# Reading a minibinder's interface with DNA polymerase III subunit chi

The surface this binder covers on DNA polymerase III subunit chi, from Pseudomonadota, is mostly loops, edged by short stretches of helix. It mixes aromatic rings, prolines, exposed backbone and acidic side chains.

Target: MTEINFYVSSSTSNDAIYKLLPSLLERIVSQEHKVLIACNDEQEVNRLDKFLWECNAEKFIPHGTASQEHAEDQPILITNKDENLNLSDILICLSGKQVKDFSSYLKVIDIFEGSEEQKQAGRERWKDYKSKGYDLSYFTSENGKWMKKM

Starting binder, with two helices: SEEKRERKRESIIELMIAVANSIIRYIRELEKAPPGSEEAKKLEMLIARHSRYLIYLYSKLMRV

Predicted structure:
């Protein structure tokens, strides 16, 4: 059964969630899972791609984008499409991005910044997913750490 | 099947070639950048990260 984990940053800055991704992605790859990162548009794909190449050099984050050759072989694939090209078992949905069907993933990470707008939209997604019978968990960032709330 | 594994090996090799070509492009840009500049530091970081990815792809290739 697919687990859906909501991750809400305590920060409202535009790039708050980008700074939280490198450690999560490094851990996932070390466990030999593949990840699909679903962005809202092509500009977000390009911004995240650049960020992950340029972030902290000691972190290992092998990745590519869906528009590049050999997307299907990437352990981490960034896309703005609703298509699981790299056959990942973990989906990360950025900032309210939705996909049509979560059932093929082992885990879905719904991650967004903590503005009131994003929080309200997140509450609506939570209600919808709960009504569909998904197994939900909720995390907030506190003092630089993710804390499970429910 | 052996045919499926061989296609996988070929795909990984093609990705390694693409990554190596990116490294070459960054090296050429680094040669044009002022020594010690922020541009040079960024290019050095990109070269290092793509080189680590190339090593990762090699290890993946060996396990096919």
């Amino acid at each position: 059964m697919t687990e859906i984990n909501f991750y809400v940053s305590s920060s409202t800055s535009n790039d708050a969630i980008y700074k939280l991704l490198p450690s999560l992605l490094e851990r996932i790859v070390s466990q030999e899972h593949k990840v699909l990162i679903a962005c809202n548009d092509e500009q977000e794909v390009n911004r995240l791609d650049k960020f992950l190449w340029e972030c902290n050099a000691e972190k290992f984050i092998p990745h590519g984008t869906a528009s590049q050759e050999h997307a299907e072989d990437q352990p981490i694939l960034i896309t703005n499409k609703d298509e699981n090209l790299n056959l990942s078992d973990i989906l990360i949905c950025l900032s309210g991005k939705q996909v049509k069907d979560f059932s093929s993933y082992l885990k879905v990470i719904d991650i967004f910044e903590g503005s009131e707008e994003q929080k309200q939209a997140g509450r609506e997604r939570w209600k919808d997913y709960k009504s569909k019978g998904y197994d939900l968990s909720y995390f907030t960032s506190e003092n630089g750490k993710w804390m499970k709330k429910m | 099947s052996e045919e499926k594994r061989e296609r996988k090996r070929e795909s990984i090799i093609e990705l390694m070639i693409a990554v190596a070509n990116s490294i070459i492009r960054y090296i050429r840009e680094l040669e044009k950048a002022p020594p010690g500049s922020e541009e040079a530091k960024k290019l050095e970081m990109l070269i290092a990260r793509h080189s680590r990815y190339l090593i990762y792809l090699y290890s993946k290739l060996m396990r096919v």

Every structure and effect on binding here comes from a computer model, not from measurement. Each mutant is compared with the baseline, the best design so far, and its substitutions are kept only if it does better. Substitutions are in the binder, and the residues they contact are the target's.

## 1. E14R

Glu14, in the binder's first helix, rests against target His70. What does reversing its charge do?

Prediction: Binding is improved, and E14R enters the baseline. Arg14 keeps the His70 contact and forms a salt bridge with Asp73, whose negative charge probably suits arginine better than glutamate. Binder Leu15 gains contacts with Asp73 and Gln74, while binder Lys8 loses its own bridge to Asp73.

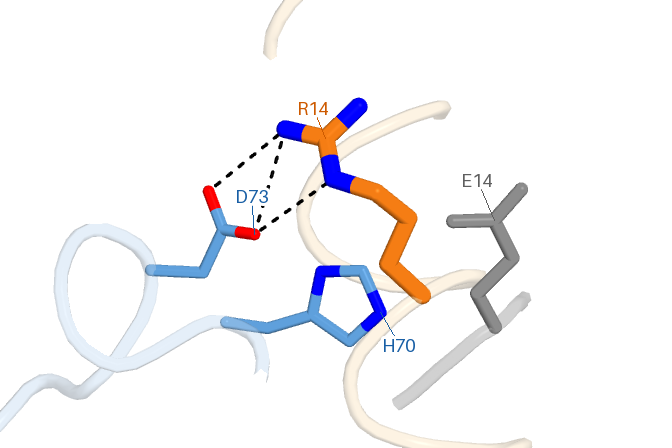
E14R beside His70 and Asp73, with the old side chain gray, the new one orange and target residues blue. Dashes in these pictures mark polar contacts in a single prediction; the text goes by what most predictions agree on, which may be fewer bonds.

## 2. R52K

Arg52, in the binder's second helix, lies against target Phe60. Can lysine stand in?

Prediction: The mutant is less likely to bind. Lys52 hydrogen-bonds to the Ala57 backbone but leaves Phe60. Arginine's flat guanidinium group may cover an aromatic ring better than lysine's small tip.

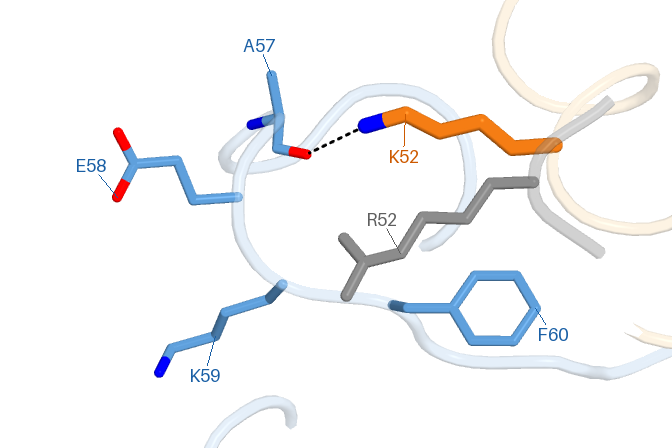
R52K with target Ala57, Glu58, Lys59 and Phe60.

## 3. H50Y

Binder His50, in the second helix, touches target Trp53. How does a larger ring fare?

Prediction: Binding is greatly reduced, and the model cannot place the binder reliably. Tyrosine may be too long for the space beside Trp53.

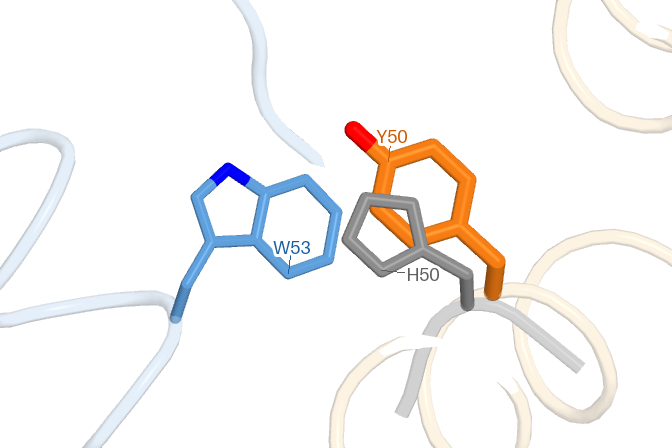
H50Y next to target Trp53.

## 4. L15A

Leu15, in the binder's first helix, sits against target Asp73 and Gln74. What if it shrinks to alanine?

Prediction: Binding becomes much less likely, with no dependable arrangement of the complex. A methyl group probably cannot fill the space leucine occupies.

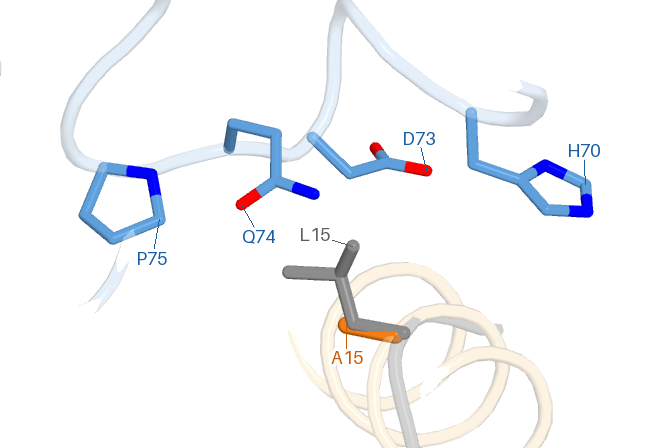
L15A overlaid on the baseline's pose, with target His70, Asp73, Gln74 and Pro75.

## 5. R49Q

Binder Arg49, in the second helix, hydrogen-bonds to the backbone of target Trp53 and Cys55 and leans on Trp53 and Ala57. What happens with glutamine?

Prediction: Binding is reduced. Gln49 still touches Trp53, but its backbone bonds go to Asn56 and Lys59, and the Ala57 contact disappears. A neutral amide seems only a partial replacement for a long, positive hydrogen-bond donor.

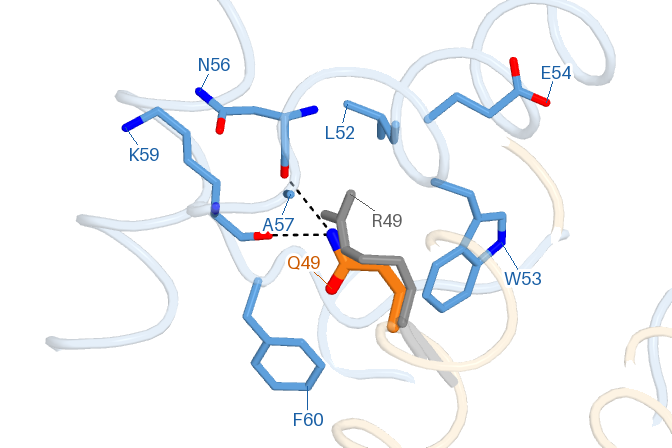
R49Q among target Trp53, Asn56, Ala57 and Lys59.

## 6. R14H

Binder Arg14 touches target His70 and pairs with Asp73. How does histidine compare?

Prediction: This mutant is less likely to bind. His14 retains the His70 contact without the salt bridge, suggesting that reach and positive charge matter here.

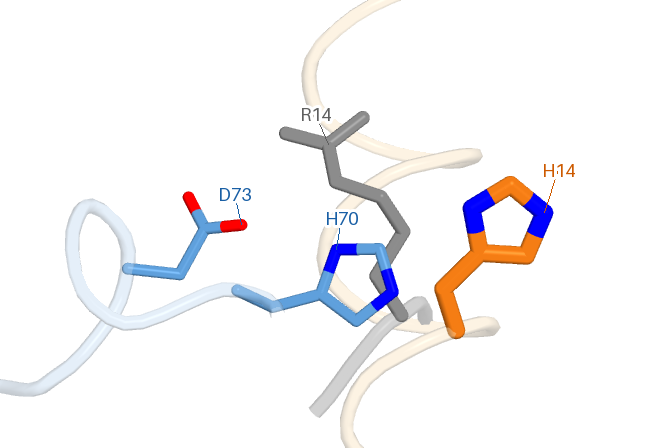
R14H near target His70 and Asp73.

## 7. L46F

Leu46, in the binder's second helix, packs against target Trp53. What does an aromatic neighbor do for that tryptophan?

Prediction: Binding is sharply reduced, and the binder's position becomes uncertain. Aromatic rings can pack well together, but the rigid phenylalanine may not fit here.

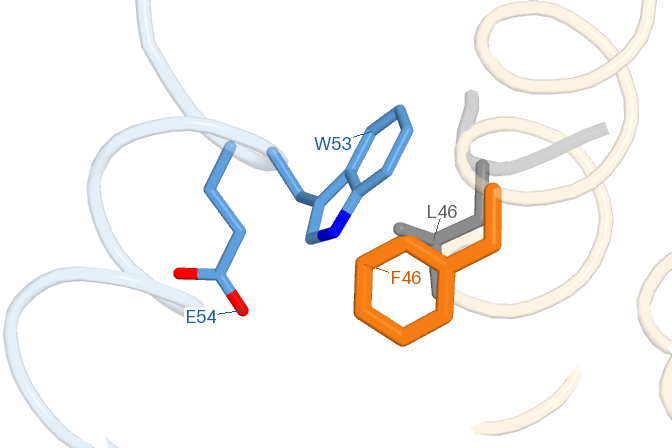
L46F with target Trp53 and Glu54.

## 8. R49Y and Y53D

Binder Arg49 holds the target backbone at Trp53 and Cys55. One turn along, binder Tyr53 covers Phe60, Pro62 and Pro75 and hydrogen-bonds to Gln74. What follows from changing both?

Prediction: The pair is far less likely to bind and yields no trustworthy complex. Losing arginine's donors or putting a charge against nonpolar rings could each be responsible.

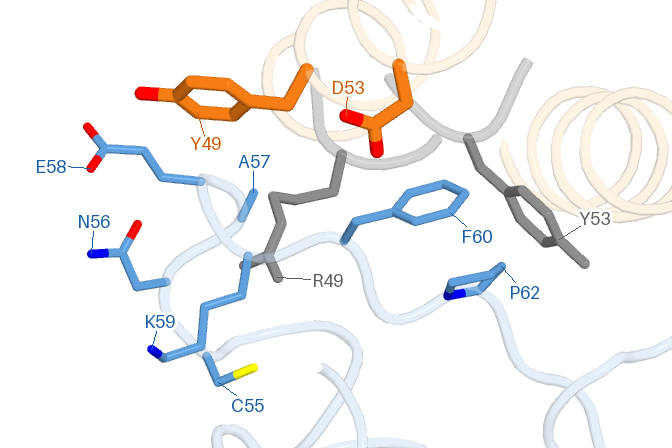
R49Y and Y53D near target Cys55, Ala57, Phe60 and Pro62.

## 9. Y53R

Binder Tyr53 spans target Phe60, Pro62, Pro75 and Gln74. Can arginine, also large and able to hydrogen-bond, take over?

Prediction: Binding is heavily reduced, with no reliable placement. A flexible, charged chain is probably a poor match for this largely nonpolar patch.

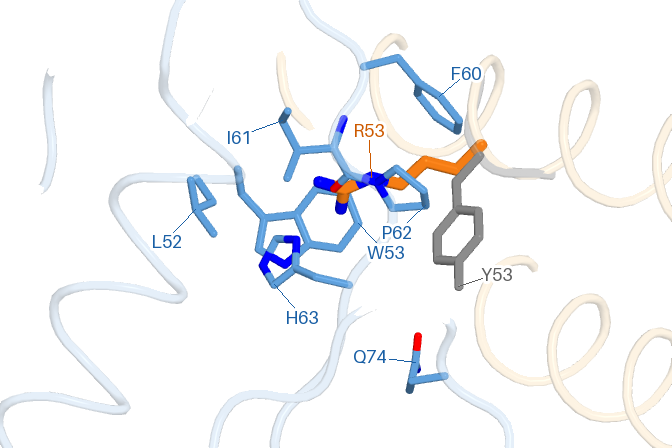
Y53R superimposed on the baseline's pose, with target Phe60, Pro62 and Gln74.

## 10. R49E

Binder Arg49 donates hydrogen bonds to the target backbone at Trp53 and Cys55. What does an acid do here?

Prediction: The mutant is much less likely to bind, and the model settles on no convincing complex. Glutamate cannot donate to backbone carbonyls and may be repelled by them, which would explain why it fares worse than glutamine.

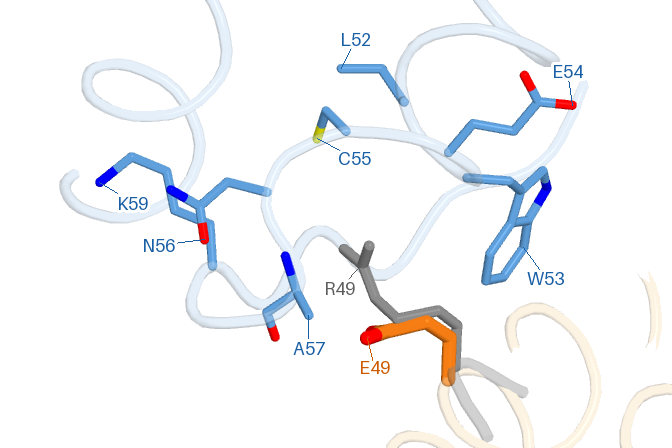
R49E placed on the baseline's pose, near target Trp53, Glu54, Cys55 and Ala57.

## 11. L15I and R49I

Binder Leu15 touches target Asp73 and Gln74, while Arg49 engages Trp53, Cys55 and Ala57. How does isoleucine do at both sites?

Prediction: Binding is greatly reduced. Ile15 preserves leucine's contacts, whereas Ile49 touches only Trp53. The missing backbone bonds are a plausible cause, though the two effects cannot be separated.

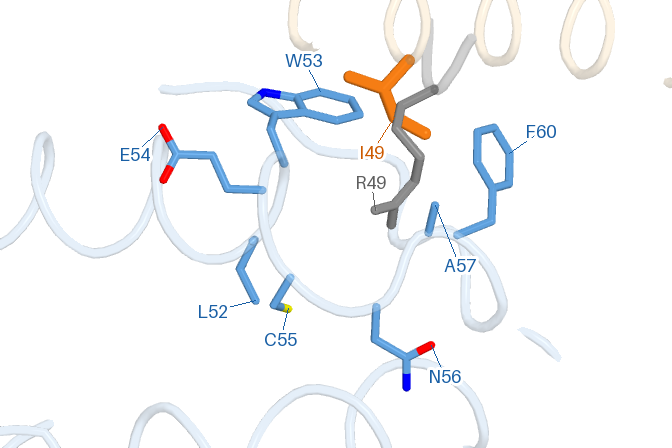
R49I with target Trp53, Cys55 and Ala57.

## 12. L46K and R52T

Binder Leu46 rests on target Trp53, and Arg52 on Phe60. What if they become lysine and threonine?

Prediction: Binding is far less likely, and the docking is uncertain. Lysine brings charge to a nonpolar contact and threonine may fall short of Phe60, so either could contribute.

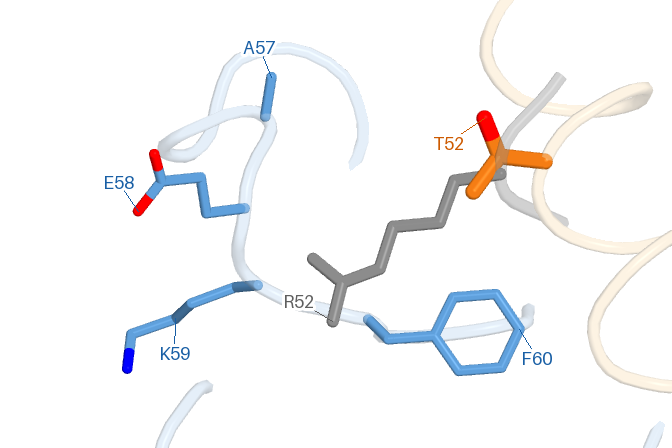
R52T near target Ala57, Glu58, Lys59 and Phe60.

## 13. L15M and R52E

Binder Leu15 meets target Asp73 and Gln74, and Arg52 meets Phe60. What do methionine and glutamate bring?

Prediction: The model finds much reduced binding and no credible pose. Glu52 would add negative charge near target Glu58, but methionine's different shape may also matter.

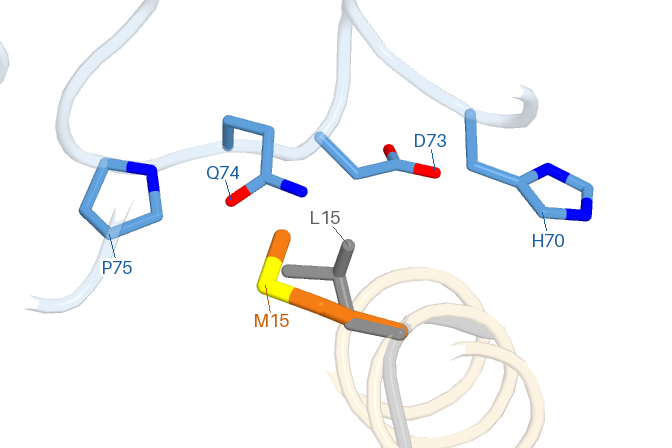
L15M overlaid on the baseline's pose, with target His70, Asp73, Gln74 and Pro75.

## 14. Y56W

Tyr56, in the binder's second helix, lies on target Phe60 and Pro62. What does tryptophan's double ring do?

Prediction: Binding is greatly improved, and Y56W joins E14R in the baseline. Trp56 keeps both contacts and also reaches Val29 and Pro75. The broader ring probably buries more of this hydrophobic patch.

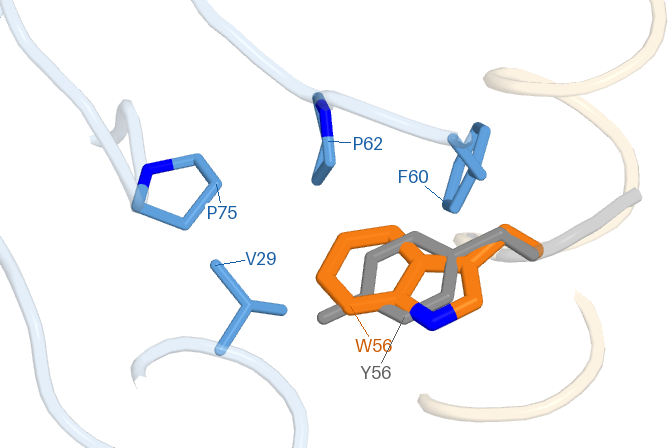
Y56W against target Val29, Phe60, Pro62 and Pro75.

## 15. R14Y and Y53F

Binder Arg14 touches target His70 and pairs with Asp73. Binder Tyr53 now contacts Trp53, Phe60 and Pro62 and still bonds to Gln74. How does this pair of aromatic replacements fare?

Prediction: The mutant is far less likely to bind and cannot be positioned with confidence. Tyr14 cannot form the salt bridge and Phe53 lacks the hydroxyl, but neither loss is isolated.

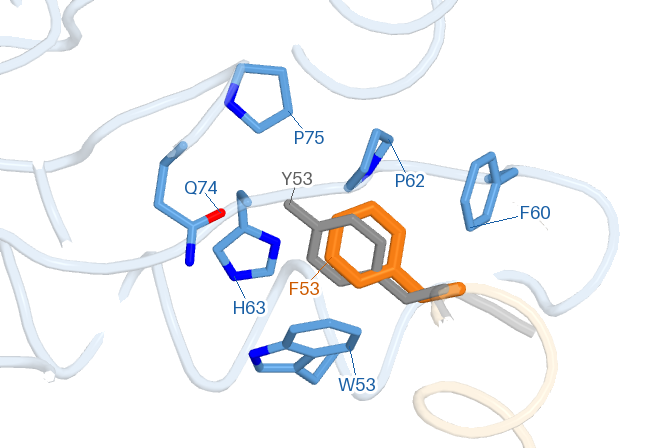
Y53F laid over the baseline's pose, with target Trp53, Phe60, Pro62 and Gln74.

## 16. Y53M

Binder Tyr53 combines packing on target Trp53, Phe60 and Pro62 with a hydrogen bond to Gln74. Can methionine fill its role?

Prediction: Binding is strongly reduced. Met53 touches the same three nonpolar residues but makes no bond to Gln74. The hydroxyl, the rigid ring or both appear to matter.

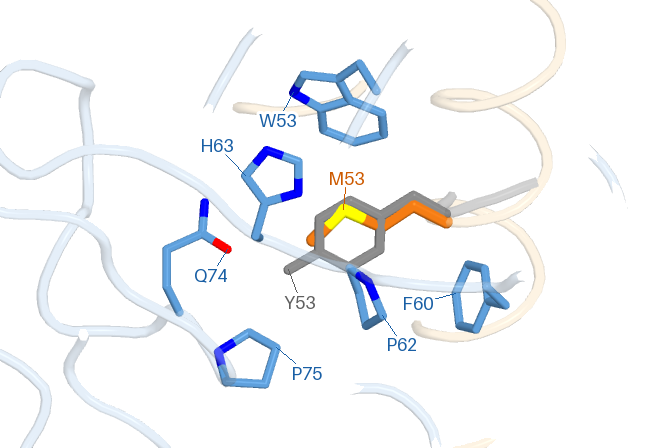
Y53M among target Trp53, Phe60, Pro62 and Gln74.

## 17. A18R and Y53W

Ala18, in the binder's first helix, touches target Glu69, while binder Tyr53 contacts Trp53, Phe60, Pro62 and Gln74. What if both grow?

Prediction: Binding becomes much less likely, with no reliable complex. Although arginine complements Glu69 in charge, either larger side chain might crowd the interface.

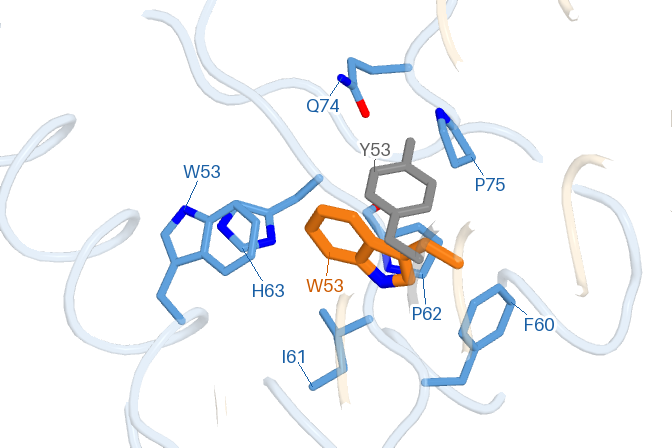
Y53W with target Trp53, Phe60, Pro62 and Gln74.

## 18. N21H and K42Y

Asn21, in the binder's first helix, only grazes target Glu69. Lys42, in the second, packs and forms a salt bridge with Glu54 but sits near the positive Lys50. What do two new rings do?

Prediction: Binding is improved, and both substitutions are kept. His21 packs against Glu69 and hydrogen-bonds to it. Tyr42 gives up the salt bridge but lies against Lys50 and Glu54. The new bond, added packing and relief of repulsion may all help, so neither substitution earns sole credit.

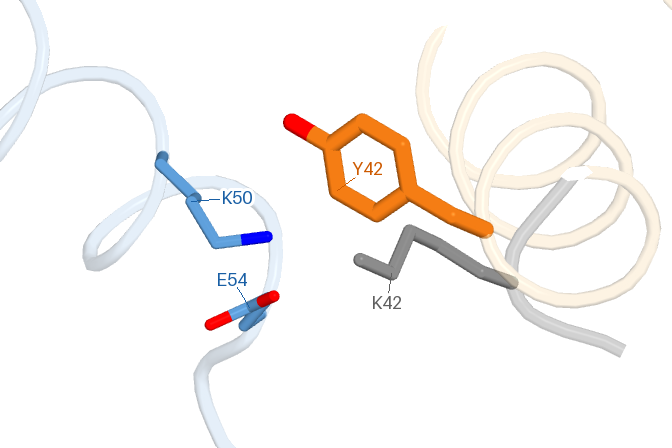
K42Y beside target Lys50 and Glu54.

## What this target wants from a binder

The best design carries E14R, N21H, K42Y and Y56W. It has a confidently modelled interface and is predicted to be far more likely to bind than the starting binder.

Best design: SEEKRERKRESIIRLMIAVAHSIIRYIRELEKAPPGSEEAKYLEMLIARHSRYLIWLYSKLMRV

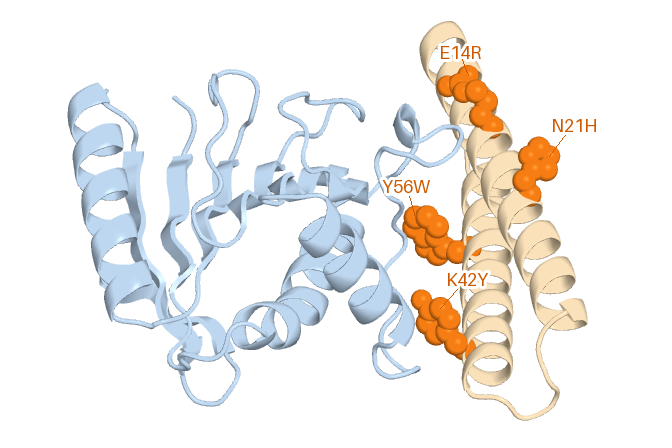
The final complex, with the target pale blue, the binder pale orange and side chains that differ from the start as orange spheres.

On the binder's second helix, the predictions favor tryptophan at 56 over target Val29, Phe60, Pro62 and Pro75, and tyrosine at 53 for both packing and the Gln74 hydrogen bond. They favor arginine at 49 to bond with target backbone and at 52 to cover Phe60. Binder Leu46 and His50 suit target Trp53 better than the larger rings tried.

On the first helix, they favor arginine at 14 to pair with target Asp73, and leucine at 15 against Asp73 and Gln74. Binder His21 and Tyr42, which meet Glu69 and the Lys50/Glu54 pair respectively, are supported only together.

The predictions argue against an acid at binder position 14 or 49, shrinking Leu15, shortening either second-helix arginine, or replacing Tyr53. Extra bulk is favored at 56, where it reaches more nonpolar surface, and disfavored at 46 and 50.